# Side-chain choices in a minibinder against a DUF985 protein

Target, a DUF985 domain-containing protein from the Terrabacteria group: MTHEHAAPSERPELAATLDLAPHPEGGWFRETWRSGVEFEPPGYGSPRPSATAIYYLLVPGERSRWHRVRSAELWLWHSGGPLELRLGGAGPRPAQEVDVVLLGPDVDRGERPQAIVPARTWQTAEPLGAEPVLVTCIVSPGFDYADFEMPQ

Starting minibinder, 70 residues: SFAQEVRDLFARLLRDANRRQDRYSRLMLEAQKAGDEAQALRHWGRAYEAQGEMLEIYTARAEFEALVRQ

Here is the predicted structure of the unmutated complex.
């Protein structure tokens, strides 16, 4: 099995400006908000913030490798070129047939500035153009690192 | 001044948390290079906890600055 390694290059300038750190899925991130409203979501086994948000940055040549999280996730495009997001279903592994969402500002060409990844849904993403892509990702109920899963 | 001493404390706490985030981020990346994803995710948990401390310190600093402006 060969996965293309999303090797981090030198910290991109925008990542330095926004104080972003490497993410295990690839790319660069920082948690920017953790809601002070906590609750006990059914089936989670622990209290959670109602939502958490990160900056997430992918430069060309990097990708968000296949992963999933327990909660639903909202992707909000901010800058750069289009980003291709692939959804691989909720089975034990990413499905071979994927749903594709194009994140970006060019609505006339089928891009959308936001997308929702349902709970426990496999996802992967990569920039399509030559510019770094900056997004916000919001997870609700709030993210815990123990929720993060990659395929074996 | 007292206010400056408090600002210096916030700066020190942020620097220390950032150093821990950086250390565990490097350990995560090294574990990934070695093919040990389970260990990489354990290191990432530590890096993420340090990042959470930084977020709390930023919040506390903002509250302090709002109080001194009164």
């Amino acid at each position: 099995m060969t996965h293309e390694h999303a090797a981090p290059s030198e910290r991109p300038e925008l990542a330095a400006t926004l104080d972003l750190a490497p993410h295990p899925e690839g790319g660069w991130f920082r948690e920017t908000w953790r809601s002070g409203v906590e609750f006990e979501p059914p089936g989670y086994g622990s209290p959670r913030p109602s939502a958490t948000a990160i900056y997430y940055l992918l430069v060309p040549g990097e990708r968000s490798r296949w992963h999933r999280v327990r909660s639903a996730e909202l992707w909000l495009w901010h800058s750069g070129g289009p980003l291709e997001l692939r959804l691989g279903g909720a089975g034990p592994r990413p499905a071979q047939e994927v749903d594709v969402v194009l994140l970006g500002p060019d609505v006339d060409r089928g891009e959308r500035p936001q997308a929702i990844v349902p709970a426990r849904t496999w996802q992967t993403a990569e920039p399509l153009g030559a510019e770094p892509v900056l997004v916000t990702c919001i997870v609700s109920p709030g993210f815990d690192y123990a929720d993060f899963e990659m395929p074996q | 001044s007292f206010a400056q001493e408090v600002r210096d404390l916030f700066a020190r706490l942020l620097r220390d948390a950032n150093r821990r985030q950086d250390r565990y981020s490097r350990l995560m990346l090294e574990a990934q290079k070695a093919g040990d994803e389970a260990q990489a995710l354990r290191h990432w948990g530590r890096a993420y906890e340090a990042q959470g401390e930084m977020l709390e310190i930023y919040t506390a600093r903002a509250e302090f600055e709002a109080l001194v402006r009164q």

The binder met the target with two helices. Helix 1 lay along target residues A21 to P24. Helix 2 set W44 and Y48 into an aromatic patch formed by the target's F29, F143, Y145 and F148, then followed the target strand from R30 to W33.

All structures and binding effects here were inferred by computation, not observed in experiments. Each trial made substitutions in the parent, meaning the best binder up to that point.

## Helix 2 and the target strand

Trial 1 combined G45L, Y48S and Q51E, and predicted association was strongly disfavored relative to the parent. Binder Y48 had rested against target F29, F143 and Y145 and hydrogen-bonded to E31 and R34, while binder Q51 had bonded to the backbone of target E31. The variant could not be placed reliably. Losing the large ring was a plausible cause, though a new negative charge near target E31 or added bulk near Y145 may have contributed.

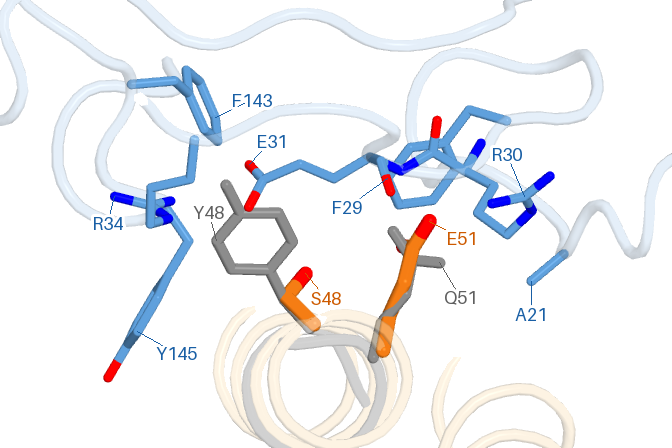
Y48S and Q51E laid onto the parent's pose near target F29, E31, R34, F143 and Y145, with old side chains gray, new ones orange and target residues blue. In every panel, a dashed line is a polar contact in that particular model; a bond that most other predictions lack is treated as absent in the text.

Trial 2 made Q39L and Y58R, and the computed call was better. Binder Y58 had only grazed target D19, whereas arginine formed a salt bridge with it, despite the positive charge of target R30 nearby. Binder position 39 had no lasting contact before or after, so the bridge was the likelier explanation, although it was not tested alone. Both substitutions were carried forward.

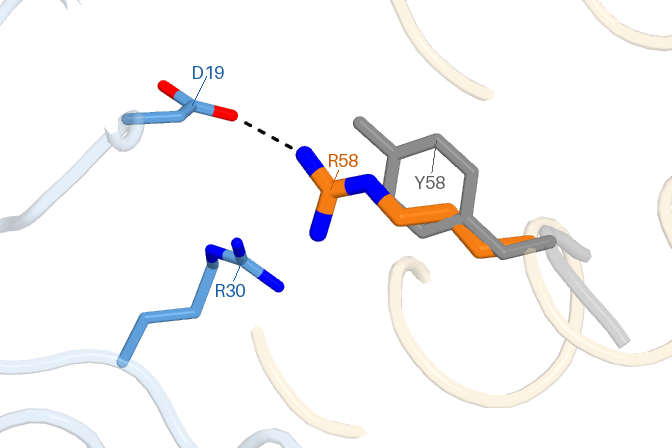
Y58R beside target D19 and R30.

In trial 3, Q21F with R58K was predicted to be highly detrimental to binding. Binder F21 touched target A21 as the glutamine had, but lysine lost the bridge to target D19, and helix 1 lost some packing against target P22 and H23. Charge alone may not replace arginine's reach and forked hydrogen-bonding group, though the phenylalanine could share the blame.

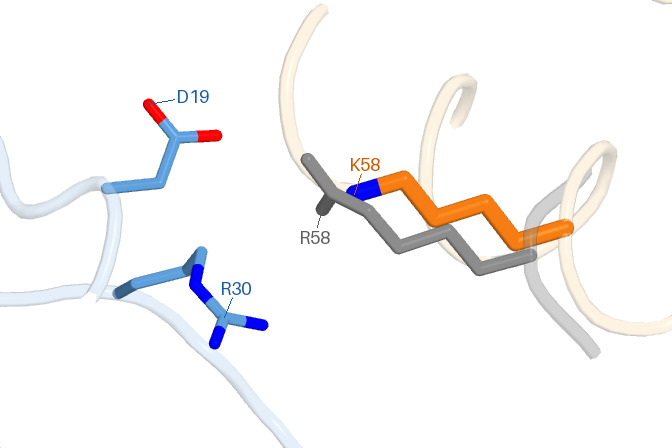
R58K with target D19 and R30.

Under trial 4's G45Q, Q51N and L67R, predicted affinity moved upward. Binder Q45 leaned on target Y145, which glycine had hardly reached. The shorter N51 kept the backbone hydrogen bond to target E31 and the contact with F29, but no longer touched R30. Binder Y48 stopped packing against target E31, and binder R67 made no stable contact. The gain could not be assigned to one substitution, and all three entered the parent.

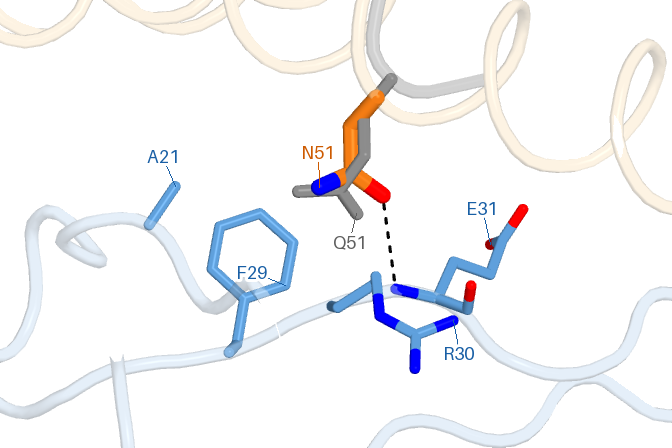
Q51N among target A21, F29, R30 and E31.

## The aromatic patch and the periphery

Trial 5 introduced Y24W and E49K, which left modelled binding as it was. Neither binder position engaged the target consistently with either side chain, which probably explains why a larger ring and a charge reversal were tolerated. The parent was kept.

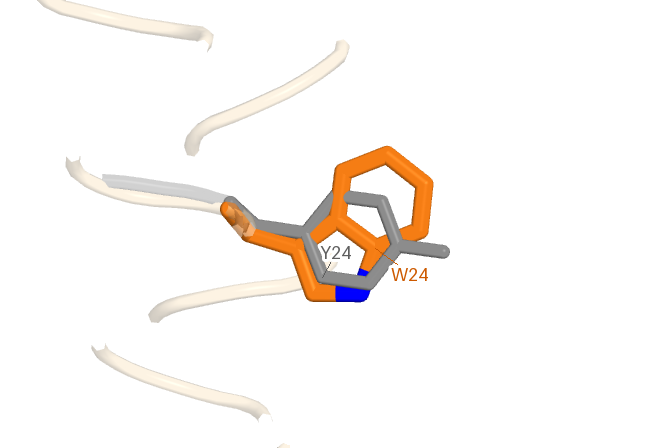
Y24W on the binder, with no target residue near enough to be drawn.

Trial 6 set Y24W and Q45G against the parent, and the two designs were computed to be about equivalent. Binder W24 again made no persistent contact, while glycine gave up most of the contact with target Y145. Since Y24W had also appeared harmless in trial 5, Q45 probably contributed little, pointing toward N51 or R67 for the earlier gain. The parent retained Y24 and Q45.

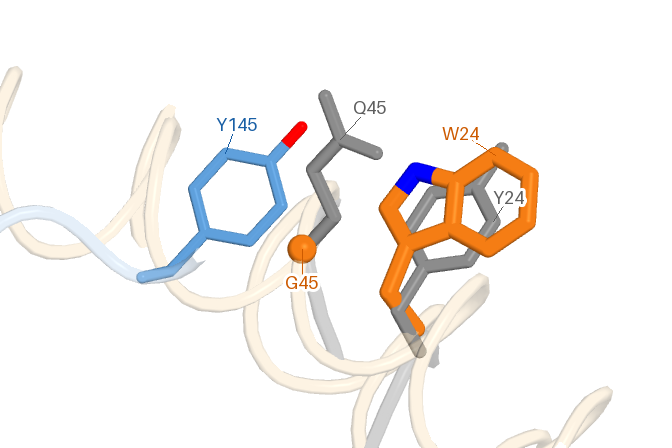
Q45G and Y24W, shown with target Y145.

For the binder carrying W44Y and Q45L in trial 7, predicted association was heavily disfavored. Binder W44 had spanned target H23, P24, F29, F143, Y145 and F148. Tyrosine hydrogen-bonded to target H23 but no longer reached F143 or F148, while binder L45 still lay against target Y145. The likely lesson was that one ring could not cover the surface that tryptophan's fused rings did.

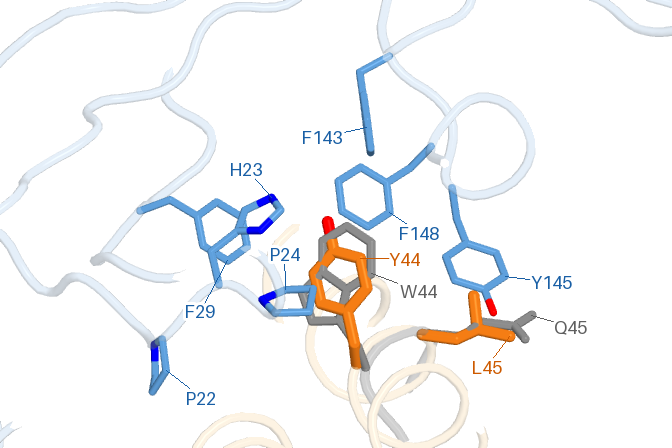
W44Y and Q45L facing target H23, P24, F29, F143, Y145 and F148.

Trial 8 made E30R, E49K and A62E, and the prediction showed no real difference. None of these binder positions held a contact before or after, so rearranging their charges seemed to matter little. None of the three substitutions was kept.

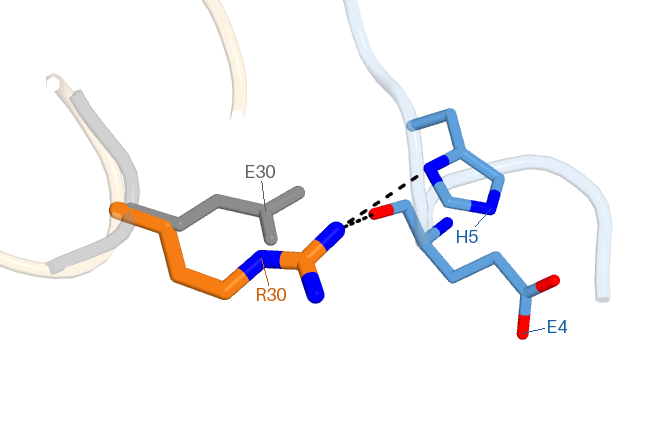
The binder's E30R, with target E4 and H5.

## Around the target's prolines and Y145

Trial 9's Q21T, M28Y and Q45M were very detrimental to predicted binding. Binder M28 had covered target P22, H23 and P24, but tyrosine touched only P24. Binder T21 added a contact with target F29, and binder M45 stayed against target Y145.

The pose shifted, gaining hydrogen bonds to target D19 and P22. It lost the bond from binder Q32 to the backbone of target P24 and the salt bridge from binder E37 to target R65. A rigid ring may have fitted the prolines less well than flexible methionine, displacing the helix.

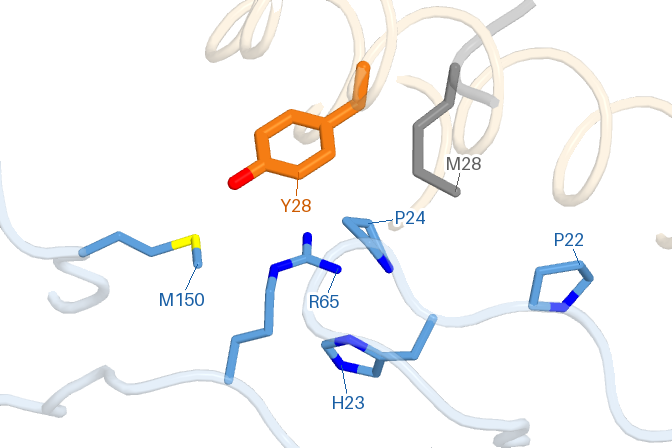
M28Y with target P22, H23, P24, R65 and M150.

With L9V, Q45R and A50P in trial 10, expected affinity moved downward. The contacts did not explain this: binder R45 still met target Y145, and the other two positions were outside the interface. Proline lacks the backbone NH that a helix uses for hydrogen bonding, so A50P may have disturbed helix 2 between Y48 and N51.

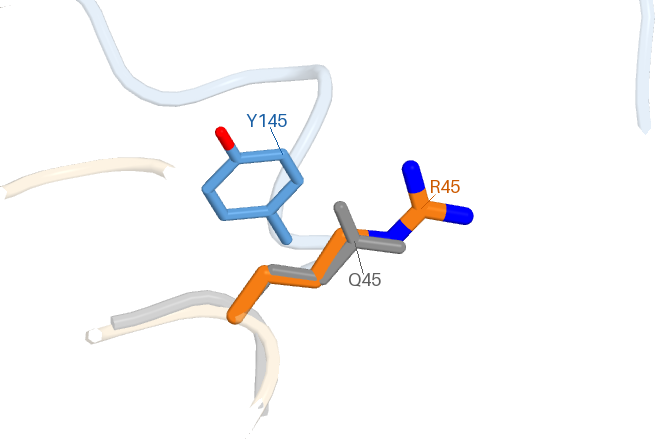
Q45R next to target Y145.

Trial 11 brought in M28F, Q45I and N51D, which greatly weakened modelled binding. Binder F28 and I45 kept their predecessors' partners, and D51 kept the bond to target E31 while trading contact with F29 for R30. Elsewhere, binder Q32 and L41 lost their hold on target P24, and binder E37 lost its salt bridge. Both aromatic replacements of M28 thus coincided with loss of the same two polar links, although neither was tested alone.

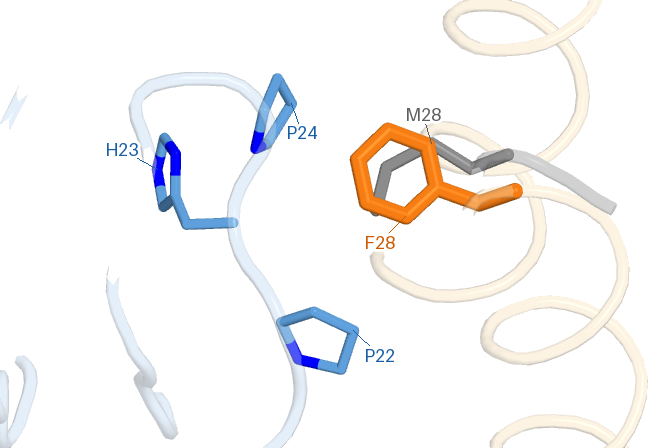
M28F against target P22, H23 and P24.

Trial 12 compared N18H, Q32N and W44F with the parent, and predicted binding was weaker. Binder H18 gained a hydrogen bond to target D19, but N32, one methylene shorter than glutamine, lost the bond to target P24. Binder F44 kept target H23, P24 and F29 while giving up F143, Y145 and F148. The new bond apparently did not repay those losses.

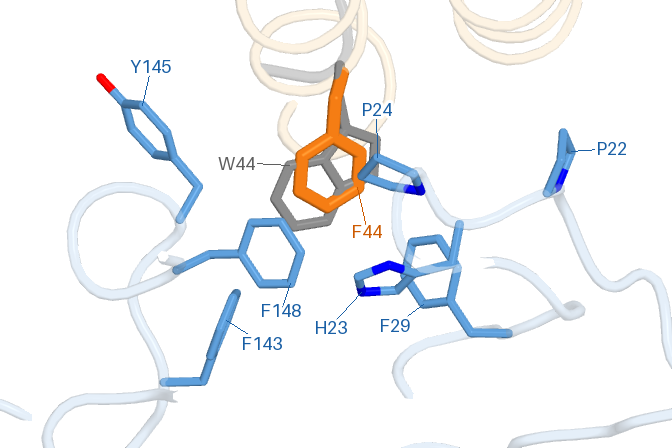
W44F amid target H23, P24, F29, F143, Y145 and F148.

## From the aromatic patch to target D19

With S25T, N51Q and R58Y in trial 13, computed association was much less favorable than the parent's. Binder T25 still touched target P22 and binder Q51 recovered its original contacts, but Y58 made no bridge to target D19. Helix 1 also lost packing against target A21 and H23. Two of these substitutions undid earlier ones, so the result was consistent with R58 or N51 being useful, without clearing S25T.

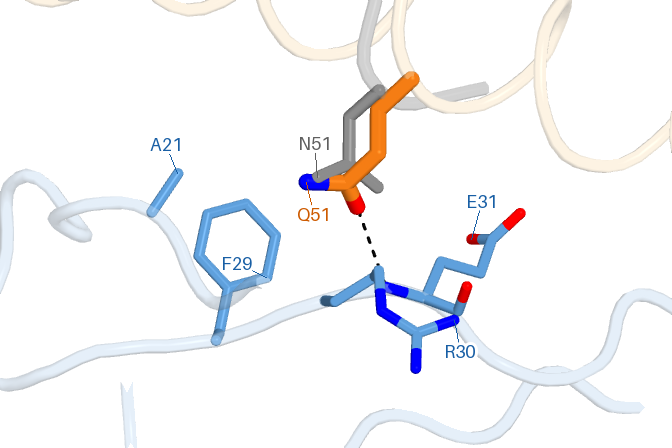
N51Q near target A21, F29, R30 and E31.

Trial 14 made Q32F, W44M and R58H, and the computed call was far worse. Binder F32 exchanged the backbone bond to target P24 for contact with M150. Binder M44 held target F143, Y145 and F148 but released H23, P24 and F29, the reverse of phenylalanine. Binder H58 offered target D19 a hydrogen bond in place of the salt bridge. The pose also moved, suggesting that tryptophan had helped fix it by gripping both sides of the patch.

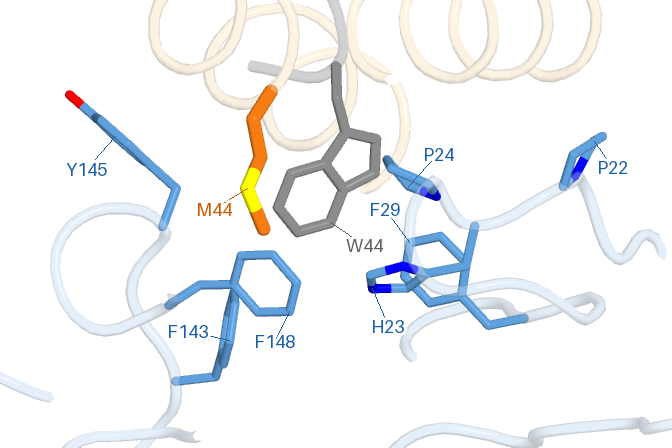
W44M with target H23, P24, F29, F143, Y145 and F148.

In trial 15, N18L, Y48F and R58Y were predicted to be severely detrimental, and no dependable pose emerged. Phenylalanine lacked the hydroxyl with which binder Y48 had bonded to target E31, and R58Y removed the charge paired with target D19. Binder N18 had only brushed that aspartate. Removing two polar anchors together was a reasonable explanation, but their shares could not be separated.

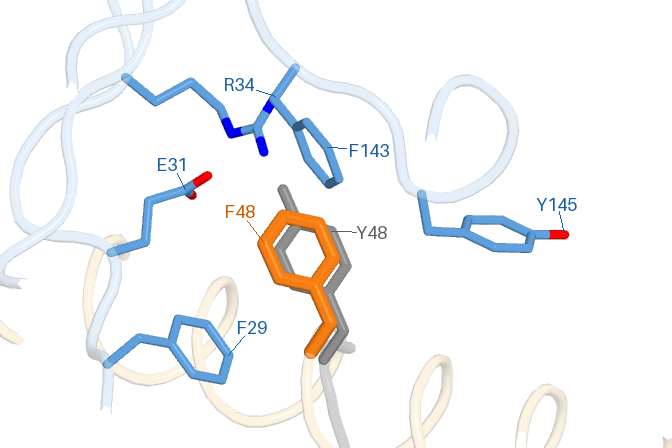
Y48F overlaid on the parent's pose, with target F29, E31, R34, F143 and Y145.

Under trial 16's L41K, L55S and R58I, predicted affinity fell sharply, and the binder's placement was uncertain. In the parent, L41 had covered target P24 and F148, L55 had lain along target E31 to W33, and R58 had paired with target D19. The substitutions probably spoiled two hydrophobic contacts as well as the salt bridge.

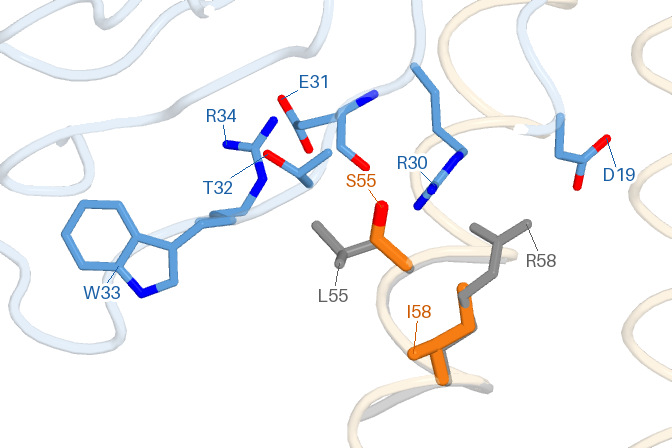
L55S and R58I superposed on the parent's pose, beside target D19 and R30 through R34.

## The whole interface

The best design overall came from trial 4 and carried Q39L, G45Q, Q51N, Y58R and L67R. It was predicted to bind better than the start, with a confidently modelled interface.

Final sequence: SFAQEVRDLFARLLRDANRRQDRYSRLMLEAQKAGDEALALRHWQRAYEANGEMLEIRTARAEFEARVRQ

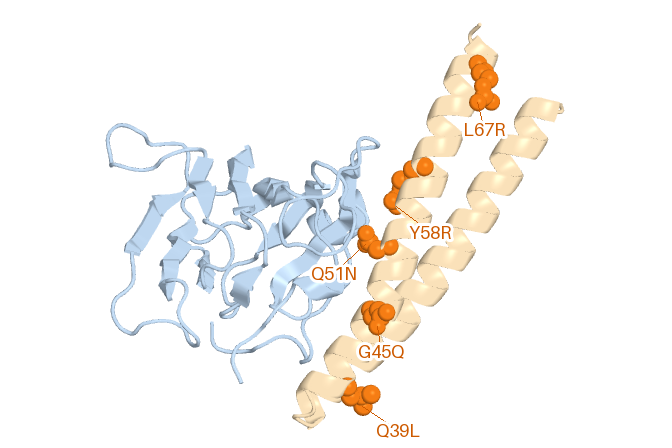
The final complex, with the target pale blue, the binder pale orange and side chains that differ from the start as orange spheres.

Because substitutions came in groups, the preferences of individual positions remain inferences. On helix 2, the predictions favored tryptophan at 44 to span the aromatic patch, tyrosine at 48 to pack there and bond to target E31, and arginine at 58 to reach target D19. They also favored a neutral amide at 51, possibly best as asparagine, with leucines at 41 and 55 and the untested E37 paired with target R65. On helix 1, they favored flexible methionine at 28 over the target's prolines and glutamine at 32 for the backbone of target P24.

Binder positions 24, 30, 49 and 62 tolerated the changes tried, and glycine served about as well as glutamine at 45. The predictions went against designs with smaller side chains at 44, aromatic rings at 28, polar replacements for the two leucines, proline within helix 2, or any tested replacement of R58.